# Fitting a minibinder to the surface of YlxY

How can a small protein grip a surface that mixes oily side chains, charged groups and exposed backbone? Covering the oily parts is generally favorable, but each polar group that loses its water needs a new partner. That is the problem posed by this site on the NodB homology domain of YlxY, an uncharacterized protein from Bacillus subtilis.

Target sequence: PMVAFLINVAWGNEYLEKMLPILQKHQVKATFFLEGNWVRNNVQLAKKIAKDGHEIGNHSYNHPDMSKLTTGRISEQLDKTNEQIEQTIGVKPKWFAPPSGSFRKAVIDIAAEKQMGTVMWTVDTIDWQKPAPSVLQTRVLSKIHNGAMILMHPTDPTAESLEALITQIKDKGYALG

The starting minibinder, 70 residues long: MKRLTLFASGSPEVMKELEEYLKKNYPTVIANGSVFTLTLDEEEYEKFFDAMQEFFKKYGDDLSMIFPPN

The predicted pose of the binder on its target:
Amino acid sequence: PMVAFLINVAWGNEYLEKMLPILQKHQVKATFFLEGNWVRNNVQLAKKIAKDGHEIGNHSYNHPDMSKLTTGRISEQLDKTNEQIEQTIGVKPKWFAPPSGSFRKAVIDIAAEKQMGTVMWTVDTIDWQKPAPSVLQTRVLSKIHNGAMILMHPTDPTAESLEALITQIKDKGYALG
Amino acid sequence: MKRLTLFASGSPEVMKELEEYLKKNYPTVIANGSVFTLTLDEEEYEKFFDAMQEFFKKYGDDLSMIFPPN
């Protein structure tokens, strides 16, 4: 059985810097969904994520509710972010994760026209609310299943929990990847 | 007619409900584990993603969805 980490990045650089060595230590590859404006302002960290061998996805440019945008605004959000990622890292994302998980037909179709599939998570850490690390860990482990896509962000409780989560997921017999 | 693939995974109960919903509402569906292949007419295609968004809102803690590019 396998699970994956999906890490949405728009802030939290100090915690991201703690998380990246942990992922390397345990030979875990994740998918990082990057906001375009974050990439523009954080070139070195974006390059580090790519250099470490993680997959890079598109998380819009500035995190709007994509389902409420016109088709032109949807295209703009996706294109600006893909352009920023390609210019900075040299990668063309194959996956889009909609902000807040909100989509409509046009969002899916336009992402597909740009050669991106659209991904939603199955297990939400809800780490943006800064729960105690034990709460975060219980939340993930109680819902883990084959094919789980575990959503996280660079937050203090996530960085604090990451090594324990990796160990516990592997102890349950799951591969991370 | 449009052909699409949905990859979905989740708890066994949620996957059962999704499969039953798709078979009832989209008779062309072919389900093989986590992979659902559908051939939809234009009206079905327009409404399909709204239905999937509602499933995701209802079961988001126990359901993932991947819409690959066509």

All structures and binding effects here come from computation, not experiment. Each variant is built on the running best, initially the starting design, and compared with it.

## 1. Phe49 to Tyr

Changing Phe49 to Tyr, in the binder's second helix, puts the variant behind in the prediction. The original ring rests against the target's Lys105 and Ile108. Tyrosine adds only a hydroxyl, but the variant has no reliable modelled pose to explain the setback.

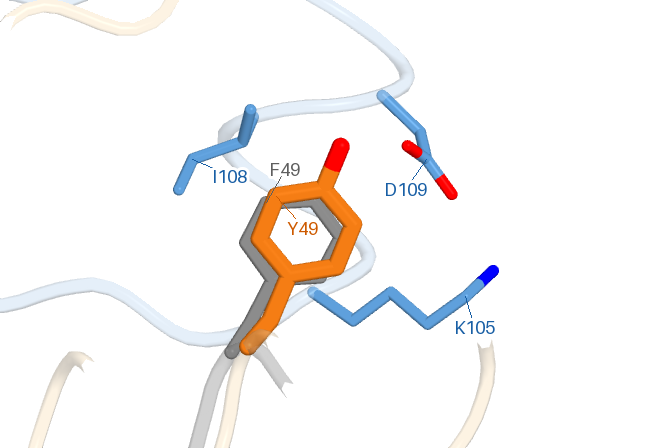
Phe49 to Tyr, with the old side chain gray, the new one orange, and target residues Lys105, Ile108 and Asp109 blue. In every panel, a dashed line is a polar contact in that particular model; only those that persist from model to model count as bonds in the text.

## 2. Pro68 to Arg, Pro69 to Thr

Pro68 to Arg and Pro69 to Thr together come out behind. In the binder's tail, Pro68 grazes the target's Gly117, while Pro69 lies against its Ala112, Gln115 and Met116. Losing both rigid prolines may loosen the tail, though the new contacts are uncertain.

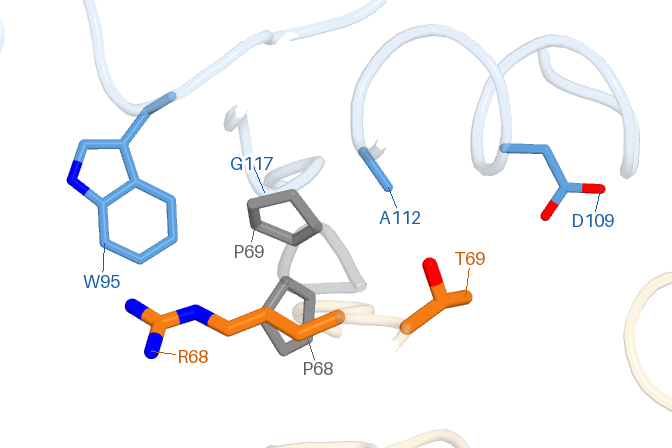
Pro68 to Arg and Pro69 to Thr, with the old binder overlaid on the new pose, near target Trp95, Asp109, Ala112 and Gly117.

## 3. Ile66 to Trp

Ile66 to Trp leaves the prediction about level and is not kept. From the binder's fourth strand, isoleucine meets a hydrophobic target patch of Trp95, Val119 and Met149. The larger ring brings no evident benefit, and its placement is unclear.

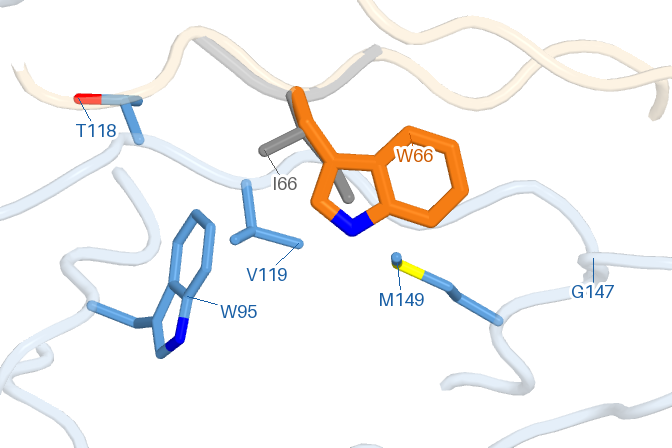
Ile66 to Trp beside target Trp95, Val119 and Met149.

## 4. Phe49 to Met, Phe56 to Lys, Pro69 to Phe

The variant combining Phe49 to Met, Phe56 to Lys and Pro69 to Phe falls behind. All three original residues lie against the target, with Phe56 covering its Met120 and Trp121. A charge there could be costly, but without a dependable pose or separate tests, no single substitution takes the blame.

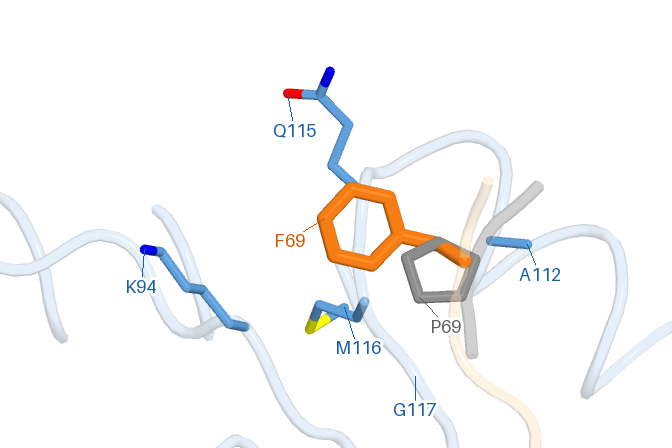
Pro69 to Phe near target Ala112, Gln115 and Met116.

## 5. Tyr45 to Gln

With Tyr45 to Gln, the design comes out far ahead in the prediction and becomes the running best. The tyrosine, on the second helix, leans on the target's Lys105 and hydrogen-bonds to its Asp109. Glutamine keeps only the lysine contact.

Nearby, the binder's Glu42 replaces Glu46 in a salt bridge to that lysine, and its Met52 now reaches the target's Phe103. A slimmer, flexible side chain may let the helix settle better, outweighing the lost hydrogen bond.

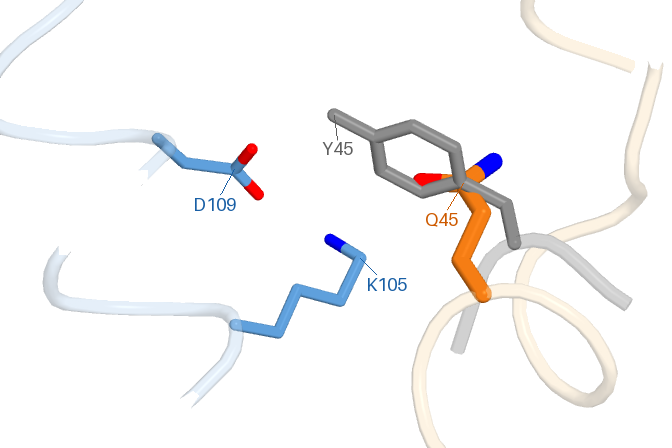
Tyr45 to Gln with target Lys105 and Asp109.

## 6. Met65 to Gln

Met65 to Gln trails the running best. Either residue lets the binder's fourth strand form a backbone hydrogen bond with the target's Met120, but only methionine also nestles against it. That nonpolar contact seems to matter more than those gained elsewhere.

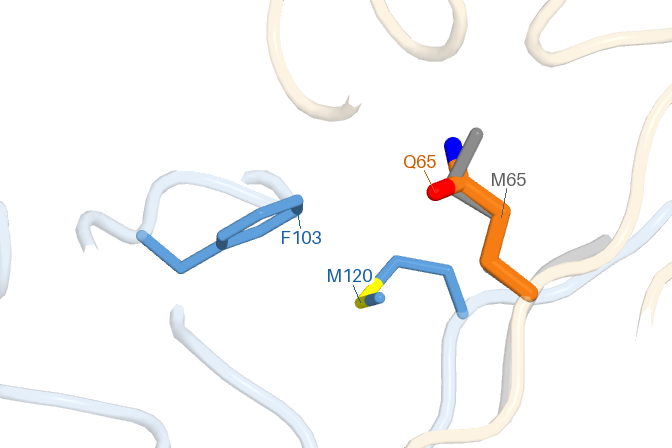
Met65 to Gln beside target Phe103 and Met120.

## 7. Ile66 to Gly, Phe67 to Ala, Pro68 to Ile

Together, Ile66 to Gly, Phe67 to Ala and Pro68 to Ile land far behind. Gone are the isoleucine covering the target's Trp95 patch and the ring touching its Phe103, Ile108 and Met120. No trustworthy pose emerges, but lost hydrophobic bulk and a floppier strand are plausible causes.

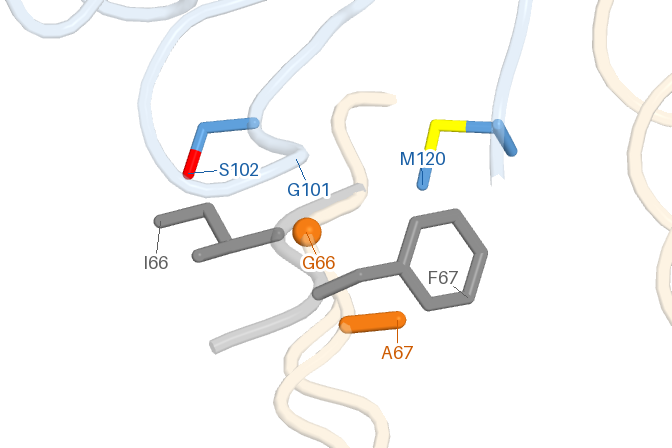
Ile66 to Gly and Phe67 to Ala, with the old binder overlaid on the new pose, near target Gly101, Ser102 and Met120.

## 8. Lys57 to Arg, Pro69 to Ala

Lys57 to Arg with Pro69 to Ala comes out ahead, and both are carried forward. On the second helix, lysine hydrogen-bonds to the target's Ser102. Arginine, with its branched array of donors, keeps that bond and adds one to the backbone of target Ser100. Alanine preserves the tail's contacts except with target Gly117. The added bond is a tempting explanation, but neither substitution is tested alone.

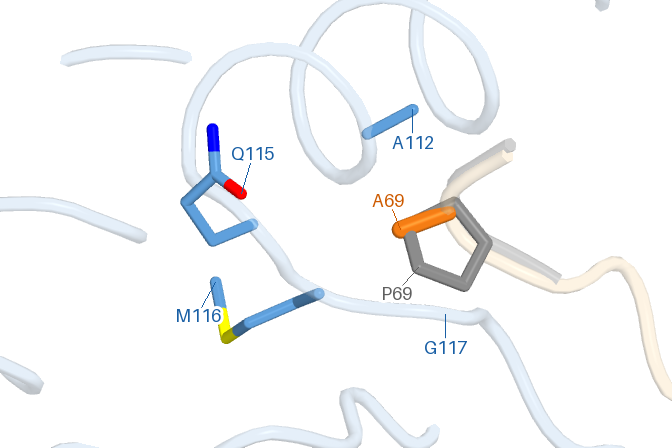
Pro69 to Ala with target Ala112, Gln115, Met116 and Gly117.

## 9. Ser9 to Thr, Ile66 to Met, Phe67 to Asn

The prediction places Ser9 to Thr, Ile66 to Met and Phe67 to Asn far behind as a group. Threonine, on the first strand, adds hydrogen bonds to the target's His145. However, methionine loses target Val119, and asparagine gives up target Phe103 and Met120 while keeping the backbone pairing. The new polar bonds apparently cannot repay the lost hydrophobic cover.

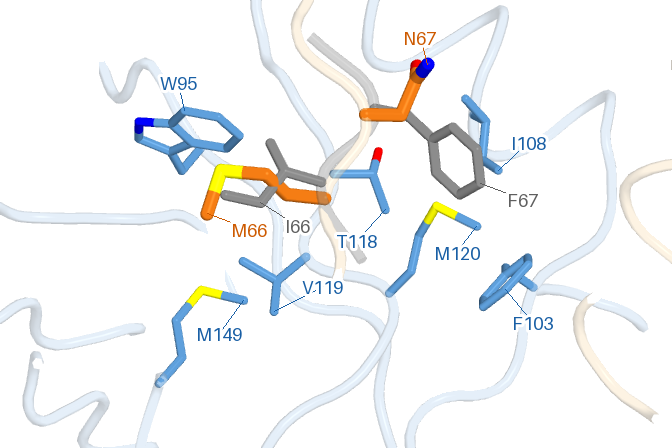
Ile66 to Met and Phe67 to Asn among target Trp95, Phe103, Ile108, Val119, Met120 and Met149.

## 10. Phe49 to Leu, Gln53 to Arg, Ala69 to Leu

Combining Phe49 to Leu, Gln53 to Arg and Ala69 to Leu drops the design far behind. The binder's Gln53 hydrogen-bonds to the target backbone at Gly101 and Phe103, a fit the longer arginine may not reproduce. Both leucines also reshape contacting positions, and the uncertain pose leaves the cause open.

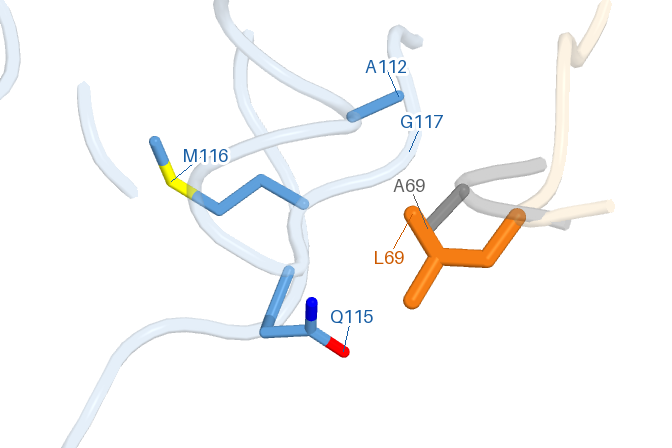
Ala69 to Leu near target Ala112, Gln115 and Met116.

## 11. Lys2 to Arg, Phe56 to Trp

Lys2 to Arg plus Phe56 to Trp roughly ties with the running best, which stays. Tryptophan retains phenylalanine's contacts, and its ring NH allows a hydrogen bond to the backbone of target Trp121. Arginine, on the first strand, keeps a salt bridge to target Asp109 but approaches the target's positive Lys105, which loses its bridge to binder Glu42. Gains and losses may cancel.

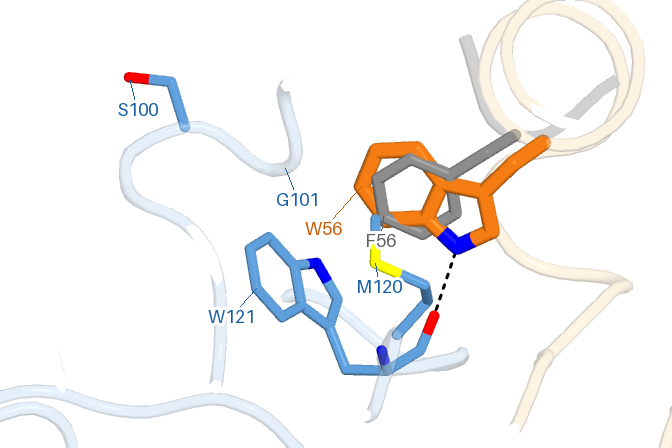
Phe56 to Trp beside target Gly101, Met120 and Trp121.

## 12. Gly10 to Gln, Glu46 to Trp

Gly10 to Gln and Glu46 to Trp come out far behind. Glutamine presses on the target's His145, which glycine only brushes, and tryptophan lies against target Lys105 without glutamate's complementary charge. The binder's Ser9, Asp61 and Met65 all lose contacts, suggesting that added bulk disturbs the wider fit.

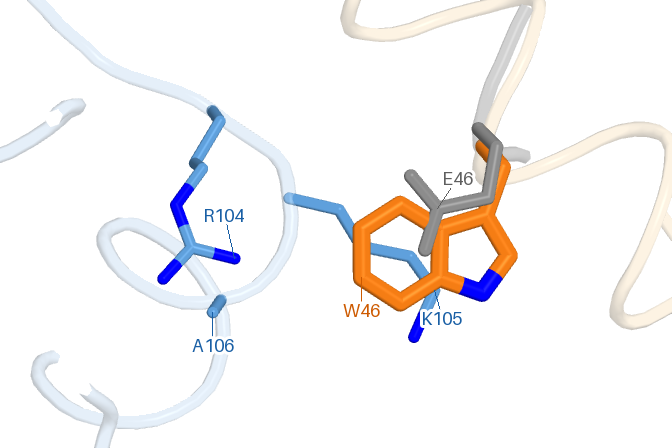
Glu46 to Trp with target Arg104, Lys105 and Ala106.

## 13. Lys2 to Arg, Phe49 to Tyr, Phe56 to Trp

A variant carrying Lys2 to Arg, Phe49 to Tyr and Phe56 to Trp edges slightly ahead and becomes the running best. The binder's Arg2 and Trp56 behave as in variant 11, but now its Glu42 salt bridge survives. Tyrosine keeps the contacts with target Lys105 and Ile108 and adds Phe103.

Only Tyr49 separates this design from variant 11, so it appears to tip the balance. Because the same substitution falls behind in variant 1, its small benefit probably depends on the surrounding changes.

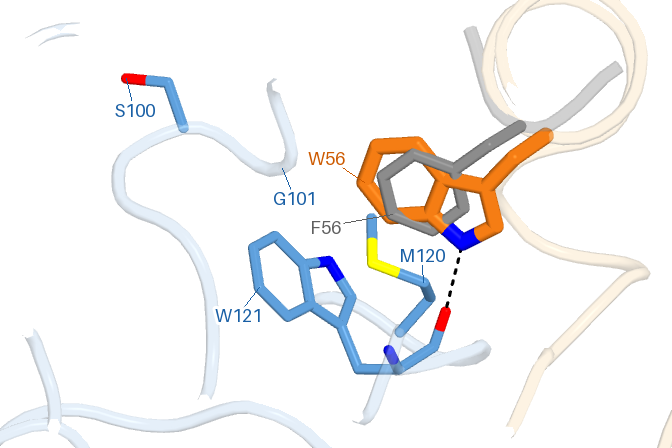
Phe56 to Trp near target Ser100, Gly101, Met120 and Trp121.

## 14. Glu54 to Asp, Gly60 to Lys

The prediction hardly moves with Glu54 to Asp and Gly60 to Lys, and neither is kept. Binder position 54 makes no lasting target contact with either side chain. In the loop, lysine, like glycine, only skims the target around Trp121 and Thr122.

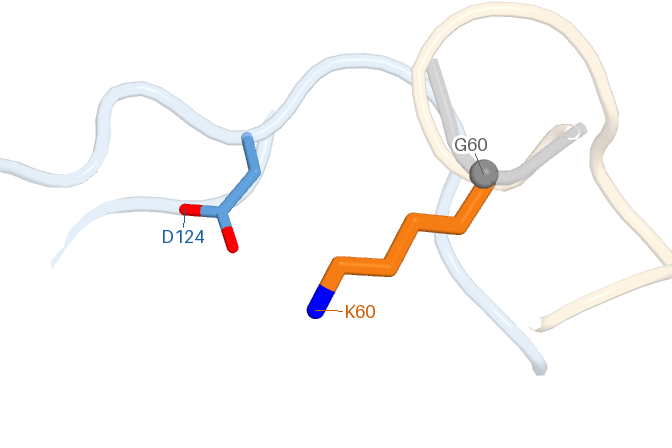
Gly60 to Lys near target Asp124.

## 15. Gly60 to Pro

Gly60 to Pro comes out about even, leaving the running best unchanged. Proline still only grazes the target's Thr122, although the binder's Asp61 gains a backbone hydrogen bond to it. The loop seems to tolerate stiffening without profiting.

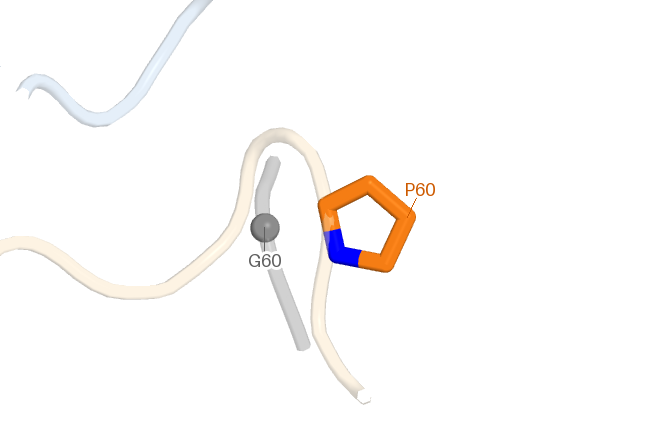
Gly60 to Pro, with no target residue close enough to draw.

## 16. Ser9 to Gln

Switching Ser9 to Gln makes little predicted difference and is not retained. Both side chains make only glancing contact around the target's Asn146 and Gly147, so the extra reach apparently finds no useful partner.

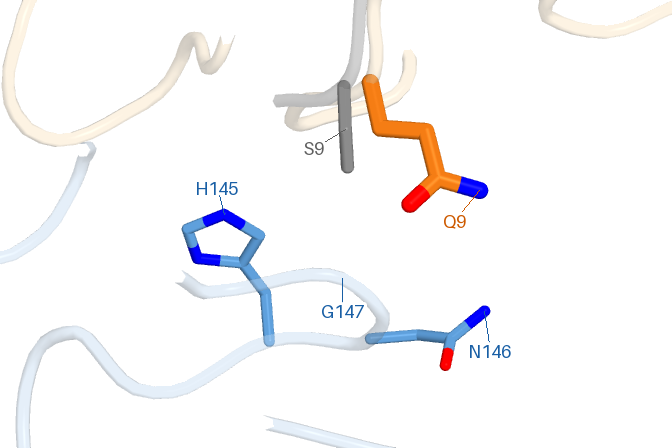
Ser9 to Gln beside target His145, Asn146 and Gly147.

## 17. Val14 to Thr

Val14 to Thr runs level with the running best and is set aside. This position in the binder's first helix has no stable target contact before or after, which fits the neutral result.

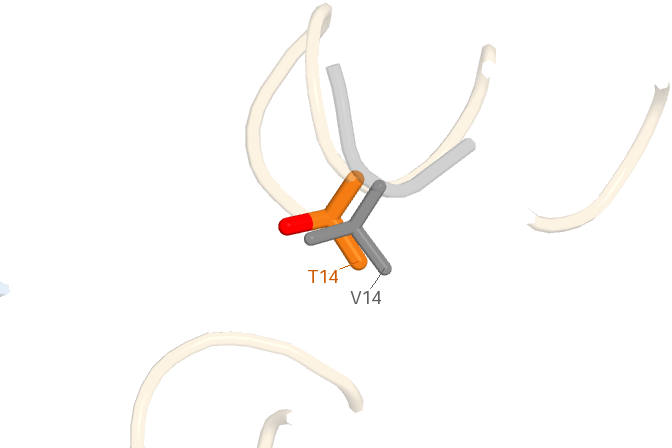
Val14 to Thr, with no target residue within drawing range.

## What this target wants from a binder

The overall best is variant 13, far ahead of the start in the prediction and with a confidently modelled interface. It carries Lys2 to Arg, Tyr45 to Gln, Phe49 to Tyr, Phe56 to Trp, Lys57 to Arg and Pro69 to Ala.

Its sequence: MRRLTLFASGSPEVMKELEEYLKKNYPTVIANGSVFTLTLDEEEQEKFYDAMQEFWRKYGDDLSMIFPAN

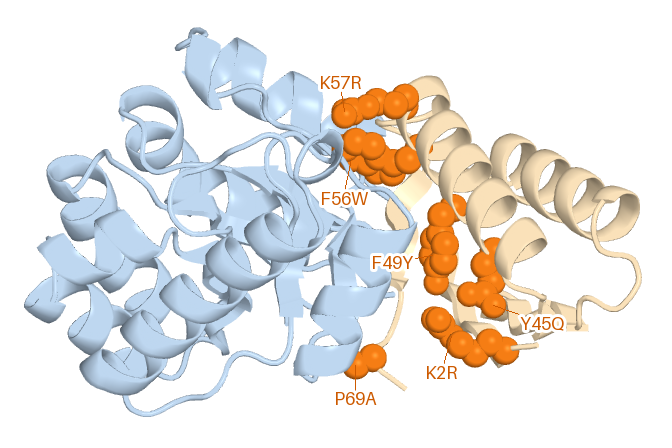
The whole final complex, with the target pale blue, the binder pale orange, and side chains that differ from the start as orange spheres.

The predictions favor a binder that grips with a strand and a helix. The strand pairs with the target backbone at Thr118 and Met120 and presents hydrophobic side chains: methionine at 65, a bulky residue such as isoleucine at 66, and phenylalanine at 67. Just beyond it, alanine suffices at 69.

On the helix, they favor aromatic rings at 49 and 56, with Gln53 and Arg57 hydrogen-bonding to the target loop from Ser100 to Phe103. Around the target's Lys105, the preferred arrangement is glutamine rather than tyrosine at 45, flanked by glutamates at 42 and 46. A positive side chain at binder position 2 complements target Asp109.

The changes to avoid are small or polar replacements along the hydrophobic strand and, judging only from combined substitutions, added bulk at 10 and 46 or positive charge at 53 and 56. Binder positions 14, 54 and 60 appear tolerant, but the substitutions tried there offer no predicted gain.